# Tuning a Nanobody Against an F-box Associated Domain, Mutation by Mutation

The target is an F-box associated domain-containing protein from the nematode *Caenorhabditis nigoni*, and the binder is a nanobody, a single antibody domain that grips mainly through three loops, CDR1 to CDR3. Every structure and every binding effect described here was computed, not measured, and would need experiments to confirm it.

Target sequence: MYIRIEIQLEQMKTILESWVAGRNREMEIGFFRIDKLTDQDHKALFSGIKTQDTQLTGVEITSFLVSTIDLHKMRFPSSTITVDIVRKSDGMRATVIEGDKRNMFVMVWSESNLRMIGQEID

Starting nanobody sequence: QVQLVESGGGLVQAGGSLRLSCAVSGRLSSRNRPGWFRQAPGKEREFVATISWRSGRTLYADSVKGRFTISRDTAKNMVFLQMNSLKIEDTALYYCAVANQILRGAPVTEGNVSYWGQGTQVTVSS

Computed backbone of the complex, before any changes:
């Protein structure tokens, strides 16, 4: 399921916490526009959530965003922040991508999403 | 939710062999990638070997390739590391580790690991 909404920071934190806890299992792609984020807001957003380094490259992340969201004019600087989260109930992985300070994207590592970027699980 | 307990460490002479075991309490699934890391004194923890729980496909660090063999027993819910031709530089604290959903052909890094054991010491003497 593709979700595209404008939300507040606290709602985004709730979405991430719920997904990690095994809720919102229908979400595979998320595009969230959040009012201005500060560095403090980033820490608050992931507070209480274990994050991991992602294995996705910048090319793969760009491919996902272009394929699912019409971002031909959006830029992703080398400082784009990405982290992975793991759903506790079944070990499903998702990559959270912080674009500019107003955009956040979620890619769940479903078979279809990985295939979209030319990848698969071993 | 998953707990890992290593055993089988000890003192061994260079050229000798040891077999490490990792008992997993909890369910491993096709999404799990168990493996071994090690940390020598004063150094960063480094990848040693990993095995896909589903397929049995293995990947090794270059420094241990040909000498170490990782295996799994899905019925006993265990992971093993057979270490042959041990060298002094293999001296380290060895950790069992489990990662979730790792890309095909990719190594596991410390930042990808979801669960760690407490470690078992391997000391190789001359």
């Amino acid at each position: 399921m593709y979700i595209r909404i404008e939300i507040q920071l606290e709602q985004m934190k709730t979405i991430l916490e719920s997904w990690v806890a095994g809720r919102n299992r229908e979400m595979e792609i998320g595009f969230f526009r959040i009012d201005k984020l500060t560095d403090q807001d980033h820490k608050a957003l992931f507070s209480g959530i274990k994050t991991q380094d992602t294995q996705l490259t910048g090319v793969e992340i760009t491919s996902f965003l272009v394929s699912t969201i019409d971002l031909h004019k959006m830029r992703f600087p080398s400082s784009t922040i990405t982290v992975d989260i793991v759903r506790k109930s079944d070990g499903m992985r998702a990559t959270v991508i912080e674009g500019d300070k107003r955009n956040m994207f979620v890619m769940v590592w479903s078979e279809s999403n990985l295939r979209m970027i030319g990848q698969e699980i071993d | 939710q998953v707990q890992l307990v290593e055993s089988g460490g000890g003192l061994v002479q260079a050229g000798g062999s040891l077999r490490l075991s990792c008992a997993v309490s909890g369910r491993l699934s096709s999404r799990n990638r168990p493996g071994w890391f090690r940390q020598a004194p004063g150094k960063e923890r480094e990848f040693v070997a990993t095995i896909s729980w589903r397929s049995g496909r293995t990947l090794y660090a270059d420094s241990v390739k040909g000498r170490f063999t990782i295996s799994r027993d899905t019925a006993k819910n265990m992971v093993f590391l057979q270490m042959n031709s041990l060298k002094i530089e293999d001296t380290a604290l060895y950790y069992c580790a489990v990662a979730n959903q790792i890309l095909r052909g990719a190594p596991v890094t410390e930042g990808n690991v979801s669960y760690w054991g407490q470690g078992t010491q391997v000391t190789v003497s001359s």

Residues are numbered sequentially along each chain, not by an antibody scheme.

## How the starting design sits

The modelled site on the target is rich in acids. D90, E120 and D122 lie in loops, close to a more mixed surface made of V86, G91, M92, R93 and W109, with Q55 alongside. The nanobody meets the acids with arginines: R31 and R33 in CDR1, R57 in CDR2 and R104 in CDR3. The rest of CDR3 covers the mixed surface. There, Q101 makes polar contacts with the target's R93 and W109, while L103 packs between the target's Q55, W109 and Q119. This design was the first baseline. Each mutant below was compared with the baseline of its moment, and replaced it only if it was the better predicted binder.

## S52->A with V113->P

S52, in CDR2, sat at the edge of the interface, just reaching the target's D122. V113, late in CDR3, had a similarly marginal contact with the target's Q52. The first mutation removed a small hydroxyl, and the second introduced a proline.

The pair was predicted to be strongly damaging, so the baseline stayed as it was. The model gave no reliable placement for either new residue. Proline restricts the backbone, which may have disturbed CDR3, but the two mutations were made together and neither can be blamed alone.

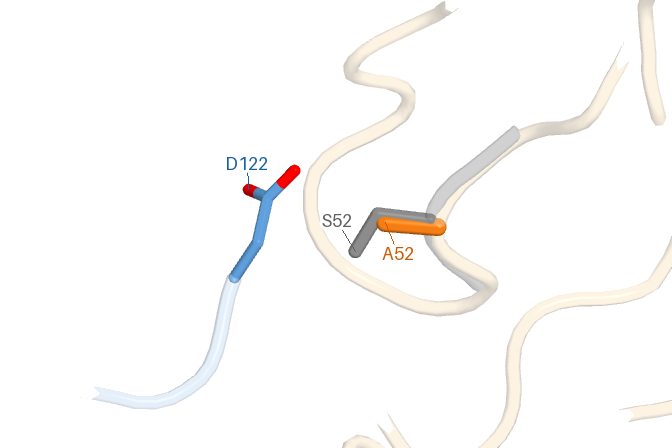
S52->A, laid onto the earlier design's pose, near the target's D122; the old side chain is gray, the new one orange and the target's residue blue. Throughout, dashed lines are the polar contacts of just the one model drawn; the discussion ignores those that don't recur across predictions.

## N100->F with L103->Y

Both positions are in CDR3. N100 packed against the target's V86 and G91, and its backbone hydrogen-bonded to R93. L103 packed against the target's Q55, W109 and Q119, with a backbone hydrogen bond to Q55. Each gave way to a larger aromatic residue.

The modelled interface deteriorated sharply, and the baseline was kept. No dependable contacts could be read for F100 or Y103. The added bulk may have been hard to fit in one or both places, though this mutant cannot say which.

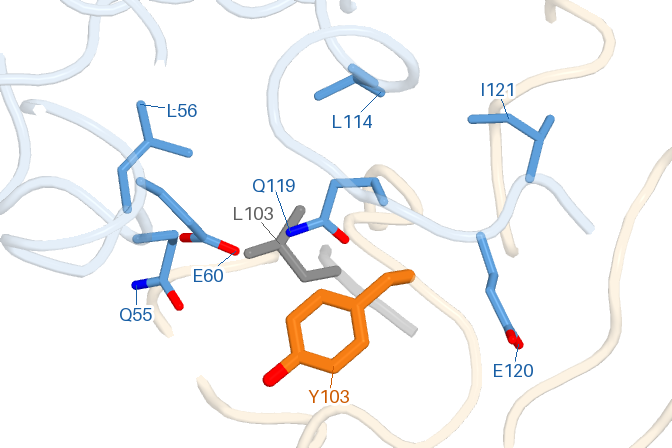
L103->Y, with the target's Q55, L56, E60, L114, Q119, E120 and I121.

## Q101->L with V113->Q

Q101 was among the best-connected residues in CDR3. It packed against the target's M92, R93, W109 and I121, its backbone hydrogen-bonded to R93, and its side chain hydrogen-bonded to the backbone of R93 and W109. Leucine is of similar size but has no polar group. V113, with its slight contact to the target's Q52, became glutamine in the same mutant.

This was a far poorer predicted binder, and the baseline did not change. The new residues had no trustworthy pose. Leucine's side chain cannot make the hydrogen bonds that Q101 made, which is a likely part of the loss, but V113->Q may have contributed.

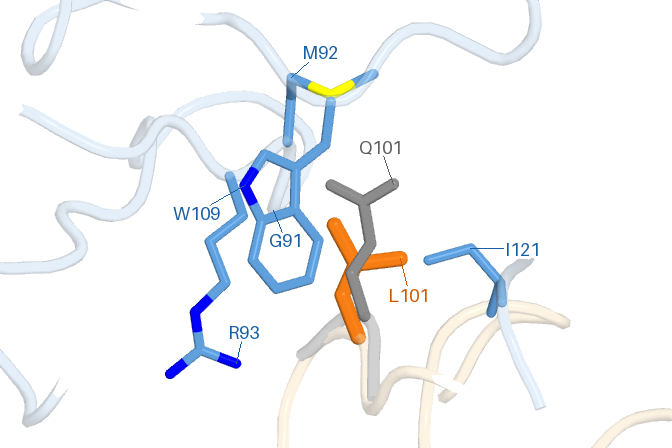
Q101->L, with the target's G91, M92, R93, W109 and I121.

## R31->P

R31, in CDR1, formed a salt bridge with the target's D90, hydrogen-bonded to that residue's backbone, and packed along D90, G91 and M92. Proline is uncharged, compact and rigid.

The mutation was computed to be highly unfavorable, and R31 remained in the baseline. The model did not settle on a position for P31. With no charge to offer D90, proline probably gave up much of what the arginine supplied.

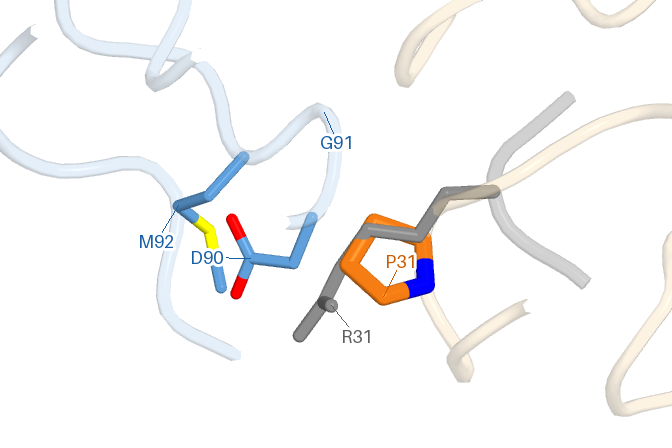
R31->P, with the target's D90, G91 and M92.

## R33->E

R33, also in CDR1, packed against the target's D122 and paired with it in a salt bridge. Glutamate reversed the charge at this position.

Binding was predicted to be severely impaired, so R33 was retained. No clear pose emerged for E33. The simplest inference is repulsion: an acid now faced an acid where opposite charges had attracted.

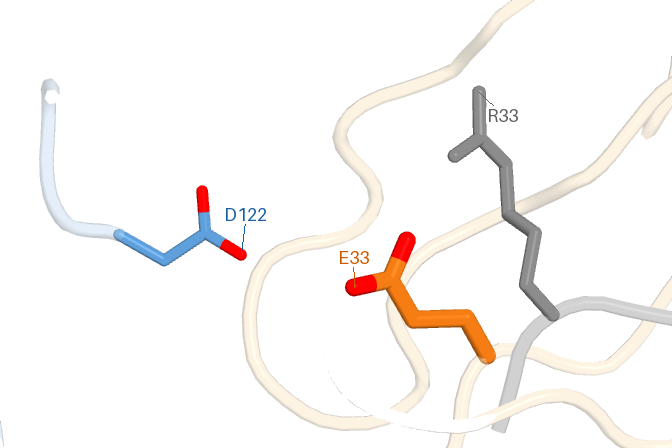
R33->E, with the target's D122.

## L103->M

Here L103 changed alone. Leucine packed against the target's Q55, W109 and Q119, while its backbone hydrogen-bonded to Q55. Methionine is also apolar, but longer and more flexible.

Despite the resemblance, the mutant was predicted to be much worse, and the baseline kept L103. M103 could not be placed with confidence, so the contacts do not explain the size of the drop. Lost greasiness is an unlikely cause, since both side chains are apolar.

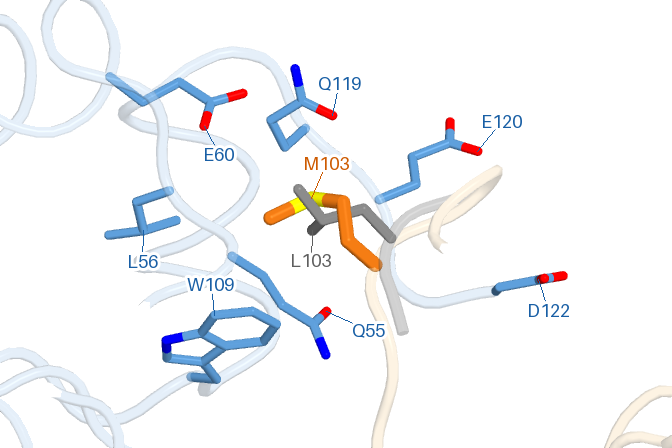
L103->M, with the target's Q55, L56, E60, W109, Q119, E120 and D122.

## R31->Y with G111->N

R31 still held the target's D90 by charge and packed along G91 and M92. G111, in CDR3, shared a backbone-to-backbone hydrogen bond with the target's D53. Tyrosine replaced the positive charge with an aromatic ring, and asparagine gave the glycine position a polar side chain.

The modelled interface improved, and this mutant became the new baseline, carrying Y31 and N111. Y31 packed against the target's D90 and M92, and the backbone of N111 hydrogen-bonded to Q52 in place of D53. Nearby, S29 gained packing and a side-chain hydrogen bond to the backbone of D90, and Q101 gained a backbone pairing with G91. There were losses too: N100's backbone bond to R93, Q101's packing on I121, and I102's backbone pairing with D122. Tyrosine's ring suits packing beside M92, but the gain belongs to the pair, since neither mutation was tested alone.

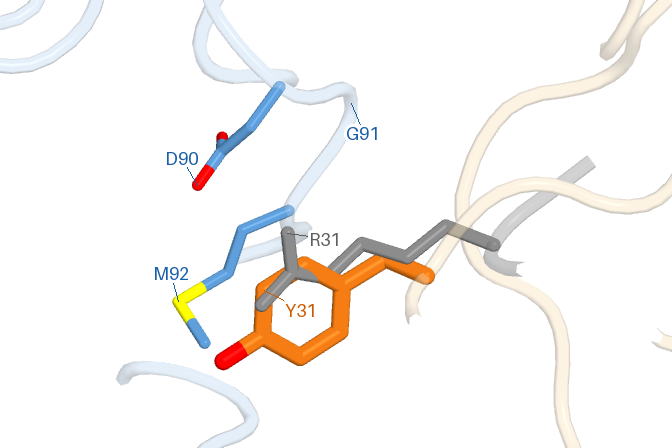
R31->Y, with the target's D90, G91 and M92.

## I102->R

In the new baseline, I102 of CDR3 packed against the target's Q55. Arginine put a long, positively charged side chain in its place, not far from the target's acids.

The mutation was predicted to be very damaging, and the baseline held. R102 did find D122, with a salt bridge, packing and a backbone pairing. Yet R33 and R57 both lost their salt bridges to that same aspartate, and R104 lost its packing on E120. A plausible reading is that the extra arginine competed for an acid that was already well served.

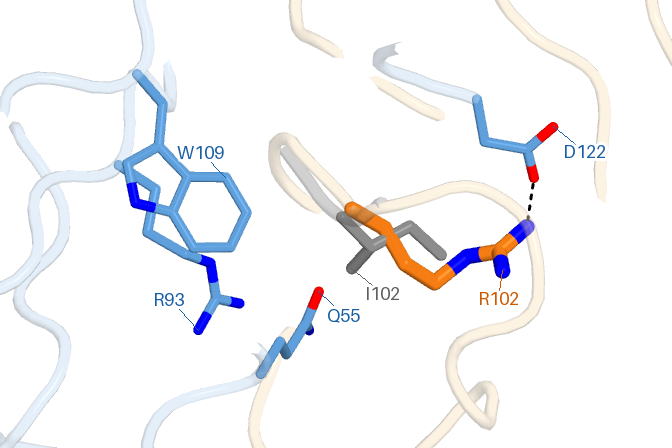
I102->R, with the target's Q55, R93, W109 and D122.

## N100->W with L103->F

N100 packed against the target's V86 and G91. L103 packed against Q55, L56, W109 and Q119 and kept its backbone hydrogen bond to Q55. Both became large aromatics.

This pair was computed to be strongly unfavorable, leaving the baseline in place. On paper, contacts multiplied: W100 spread over K50, T51, Q52, D84, I85, V86 and R93 of the target, and F103 reached L114. However, F103 lost the backbone bond to Q55, and I102 lost its packing there. These losses look small beside the gains, so the contacts do not really account for the result.

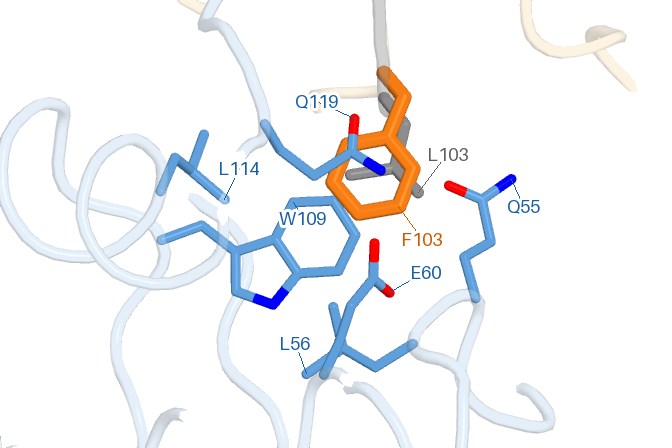
L103->F, with the target's Q55, L56, E60, W109, L114 and Q119.

## S29->D

S29, in CDR1, packed against the target's D90 and hydrogen-bonded to its backbone. Aspartate is only slightly larger than serine, but it carries a negative charge.

The mutant was a far poorer predicted binder, and S29 stayed. Y31 gained hydrogen bonds to D90 and packing on G91, but D29 now sat close to D90 with the same charge. Repulsion between the two acids is the likely reason.

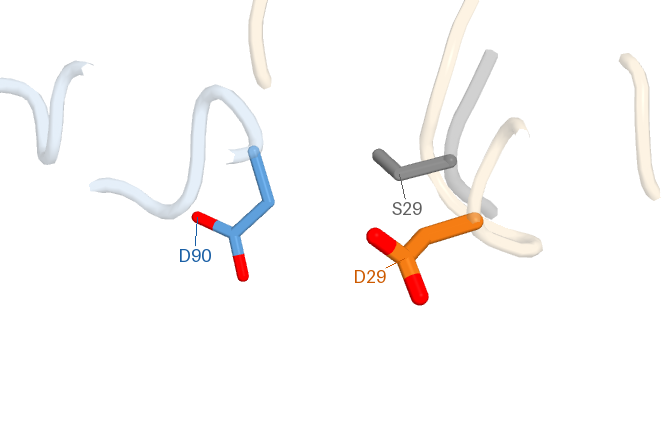
S29->D, with the target's D90.

## L103->S

L103 still packed against the target's Q55, L56, W109 and Q119, with its backbone bonded to Q55. Serine is smaller and polar, and gives up most of that apolar surface.

The mutation was predicted to be tolerated, with binding about level with the baseline, which was not replaced. S103 kept the backbone bond to Q55 and some packing on W109, and its side chain hydrogen-bonded to Q119. N112 also gained a hydrogen bond to the target's R93. These polar contacts may have offset the lost packing.

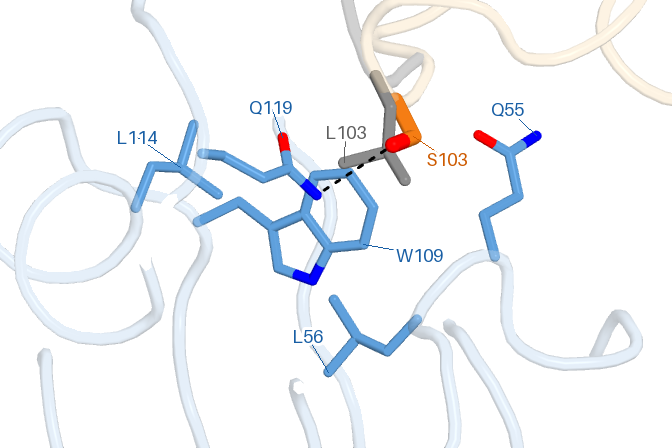
L103->S, with the target's Q55, L56, W109, L114 and Q119.

## S29->N with N100->W

S29 held the target's D90 through packing and a hydrogen bond to its backbone, and N100 packed against V86 and G91. Asparagine kept position 29 polar and uncharged, while tryptophan brought a large aromatic to position 100.

Together they were predicted to impair binding severely, so neither entered the baseline. The model offered no reliable pose for either residue. Tryptophan's size is one possible cause, but the contribution of S29->N cannot be separated from it.

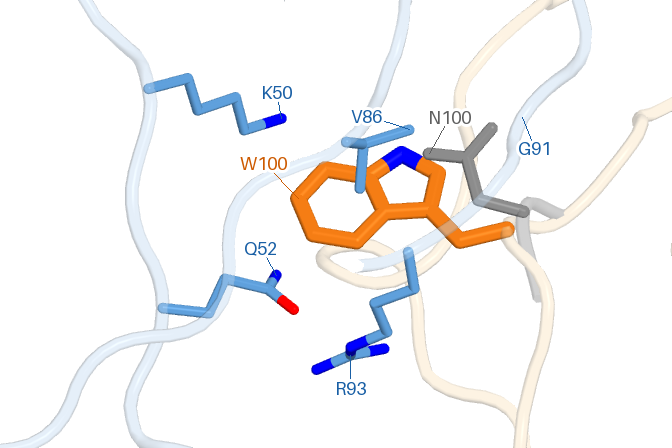
N100->W, with the target's K50, Q52, V86, G91 and R93.

## R57->G with L103->G

R57, in CDR2, formed a salt bridge with the target's D122. L103 made its usual packing contacts and its backbone bond to Q55. Two glycines removed both side chains.

Predicted binding was essentially unchanged, and the baseline continued with R57 and L103. G57 had no steady contact with the target, while G103 kept the backbone bond to Q55. Elsewhere, R104 and N111 gained backbone bonds to Q119 and K50, and A106 packed against Q55, although I102 no longer did. The new contacts may have balanced the missing ones.

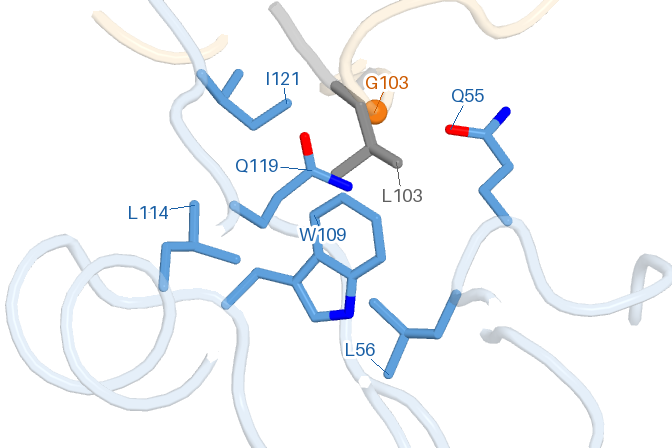
L103->G, with the target's Q55, L56, W109, L114, Q119 and I121.

## R104->S

R104, in CDR3, packed against the target's E120 and D122 and formed a salt bridge with E120. Serine is much shorter, polar and uncharged.

The mutation was predicted to be advantageous, and S104 joined Y31 and N111 in a new baseline. S104 packed against E120 and hydrogen-bonded to D122 through its side chain, while R57 gained a salt bridge with E120. The likely reason is that a small polar residue fits here while another arginine answers the acid's charge.

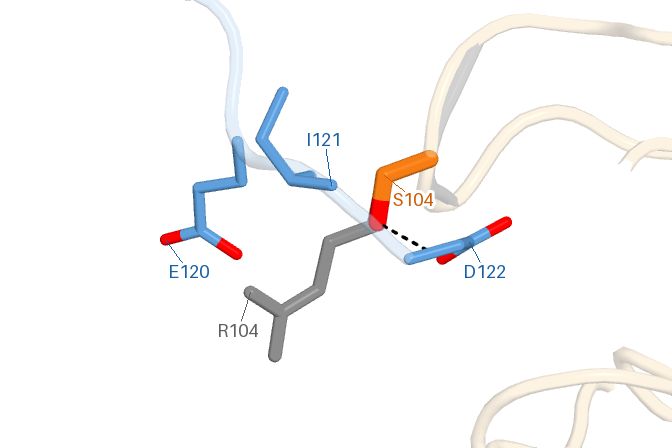
R104->S, with the target's E120, I121 and D122.

## R33->I

R33 continued to pair with the target's D122. Isoleucine swapped its charge for a branched, apolar side chain.

This was a plainly poorer predicted binder, and the baseline kept R33. I33 made no lasting contact with the target. R54 formed a salt bridge with D122, but that apparently did not make up the loss. An apolar side chain has little to offer an aspartate.

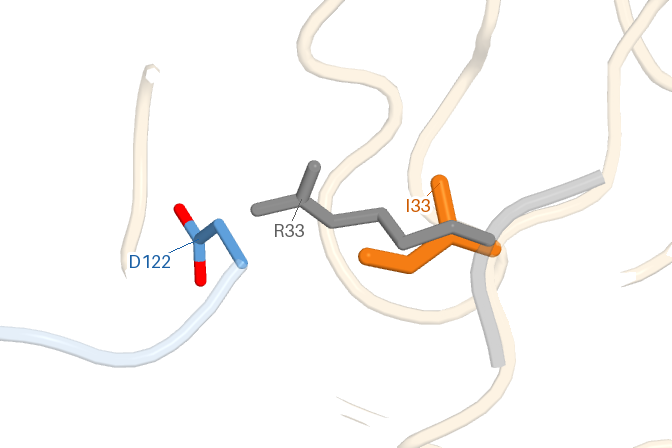
R33->I, with the target's D122.

## R57->N with S104->D

In the current baseline, R57 formed salt bridges with both E120 and D122 of the target. S104 packed against E120 and hydrogen-bonded to D122. Asparagine removed a positive charge, and aspartate added a negative one.

The modelled interface deteriorated greatly, and the baseline stood. Neither new residue had a dependable pose. Both mutations made the binder less positive beside two acids, which probably hurt, though their shares cannot be divided.

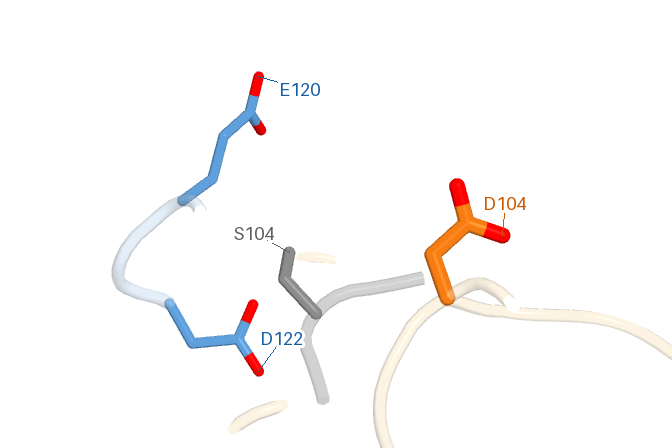
S104->D, laid onto the earlier design's pose, with the target's E120 and D122.

## The final design

The best predicted binder was the last baseline, which differs from the starting design by R31->Y, G111->N and R104->S. Its modelled interface is only moderately certain.

Final nanobody sequence: QVQLVESGGGLVQAGGSLRLSCAVSGRLSSYNRPGWFRQAPGKEREFVATISWRSGRTLYADSVKGRFTISRDTAKNMVFLQMNSLKIEDTALYYCAVANQILSGAPVTENNVSYWGQGTQVTVSS

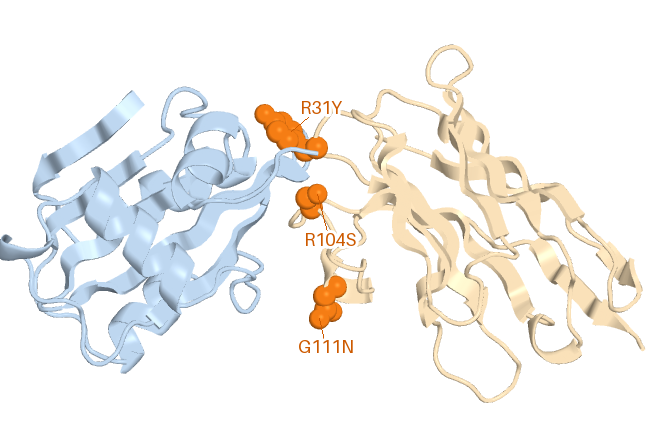
The whole final complex, with the target in pale blue, the binder in pale orange and the side chains that differ from the start as orange spheres.

## What this target wants from a binder

The predictions favor positive charge facing the target's E120 and D122, but placed selectively. R33 is the clearest case, since both glutamate and isoleucine were worse there. R57 spans both acids in the final model. Its loss was tolerated alongside L103->G in an earlier baseline, so its own weight remains uncertain. More arginine is not automatically better: it was harmful at position 102, where isoleucine is preferred, and serine outdid it at 104.

Near the target's D90, the predictions favor a small, uncharged S29 and disfavor an acid. Y31 beside M92 came with an improvement, but shares the credit with N111. Proline at 31 is best avoided.

In CDR3, Q101 ties the binder to the target's G91, R93 and W109, and a side chain that can hydrogen-bond seems worth keeping, although its replacement was tested only in a pair. At 103, serine was tolerated, as was glycine in a pair, while methionine was harmful and the larger aromatics failed in pairs. Keeping L103 or going smaller is therefore safer than going longer or bulkier. Large aromatics at 100 also did badly each time, always with a partner mutation, so N100 is the cautious choice.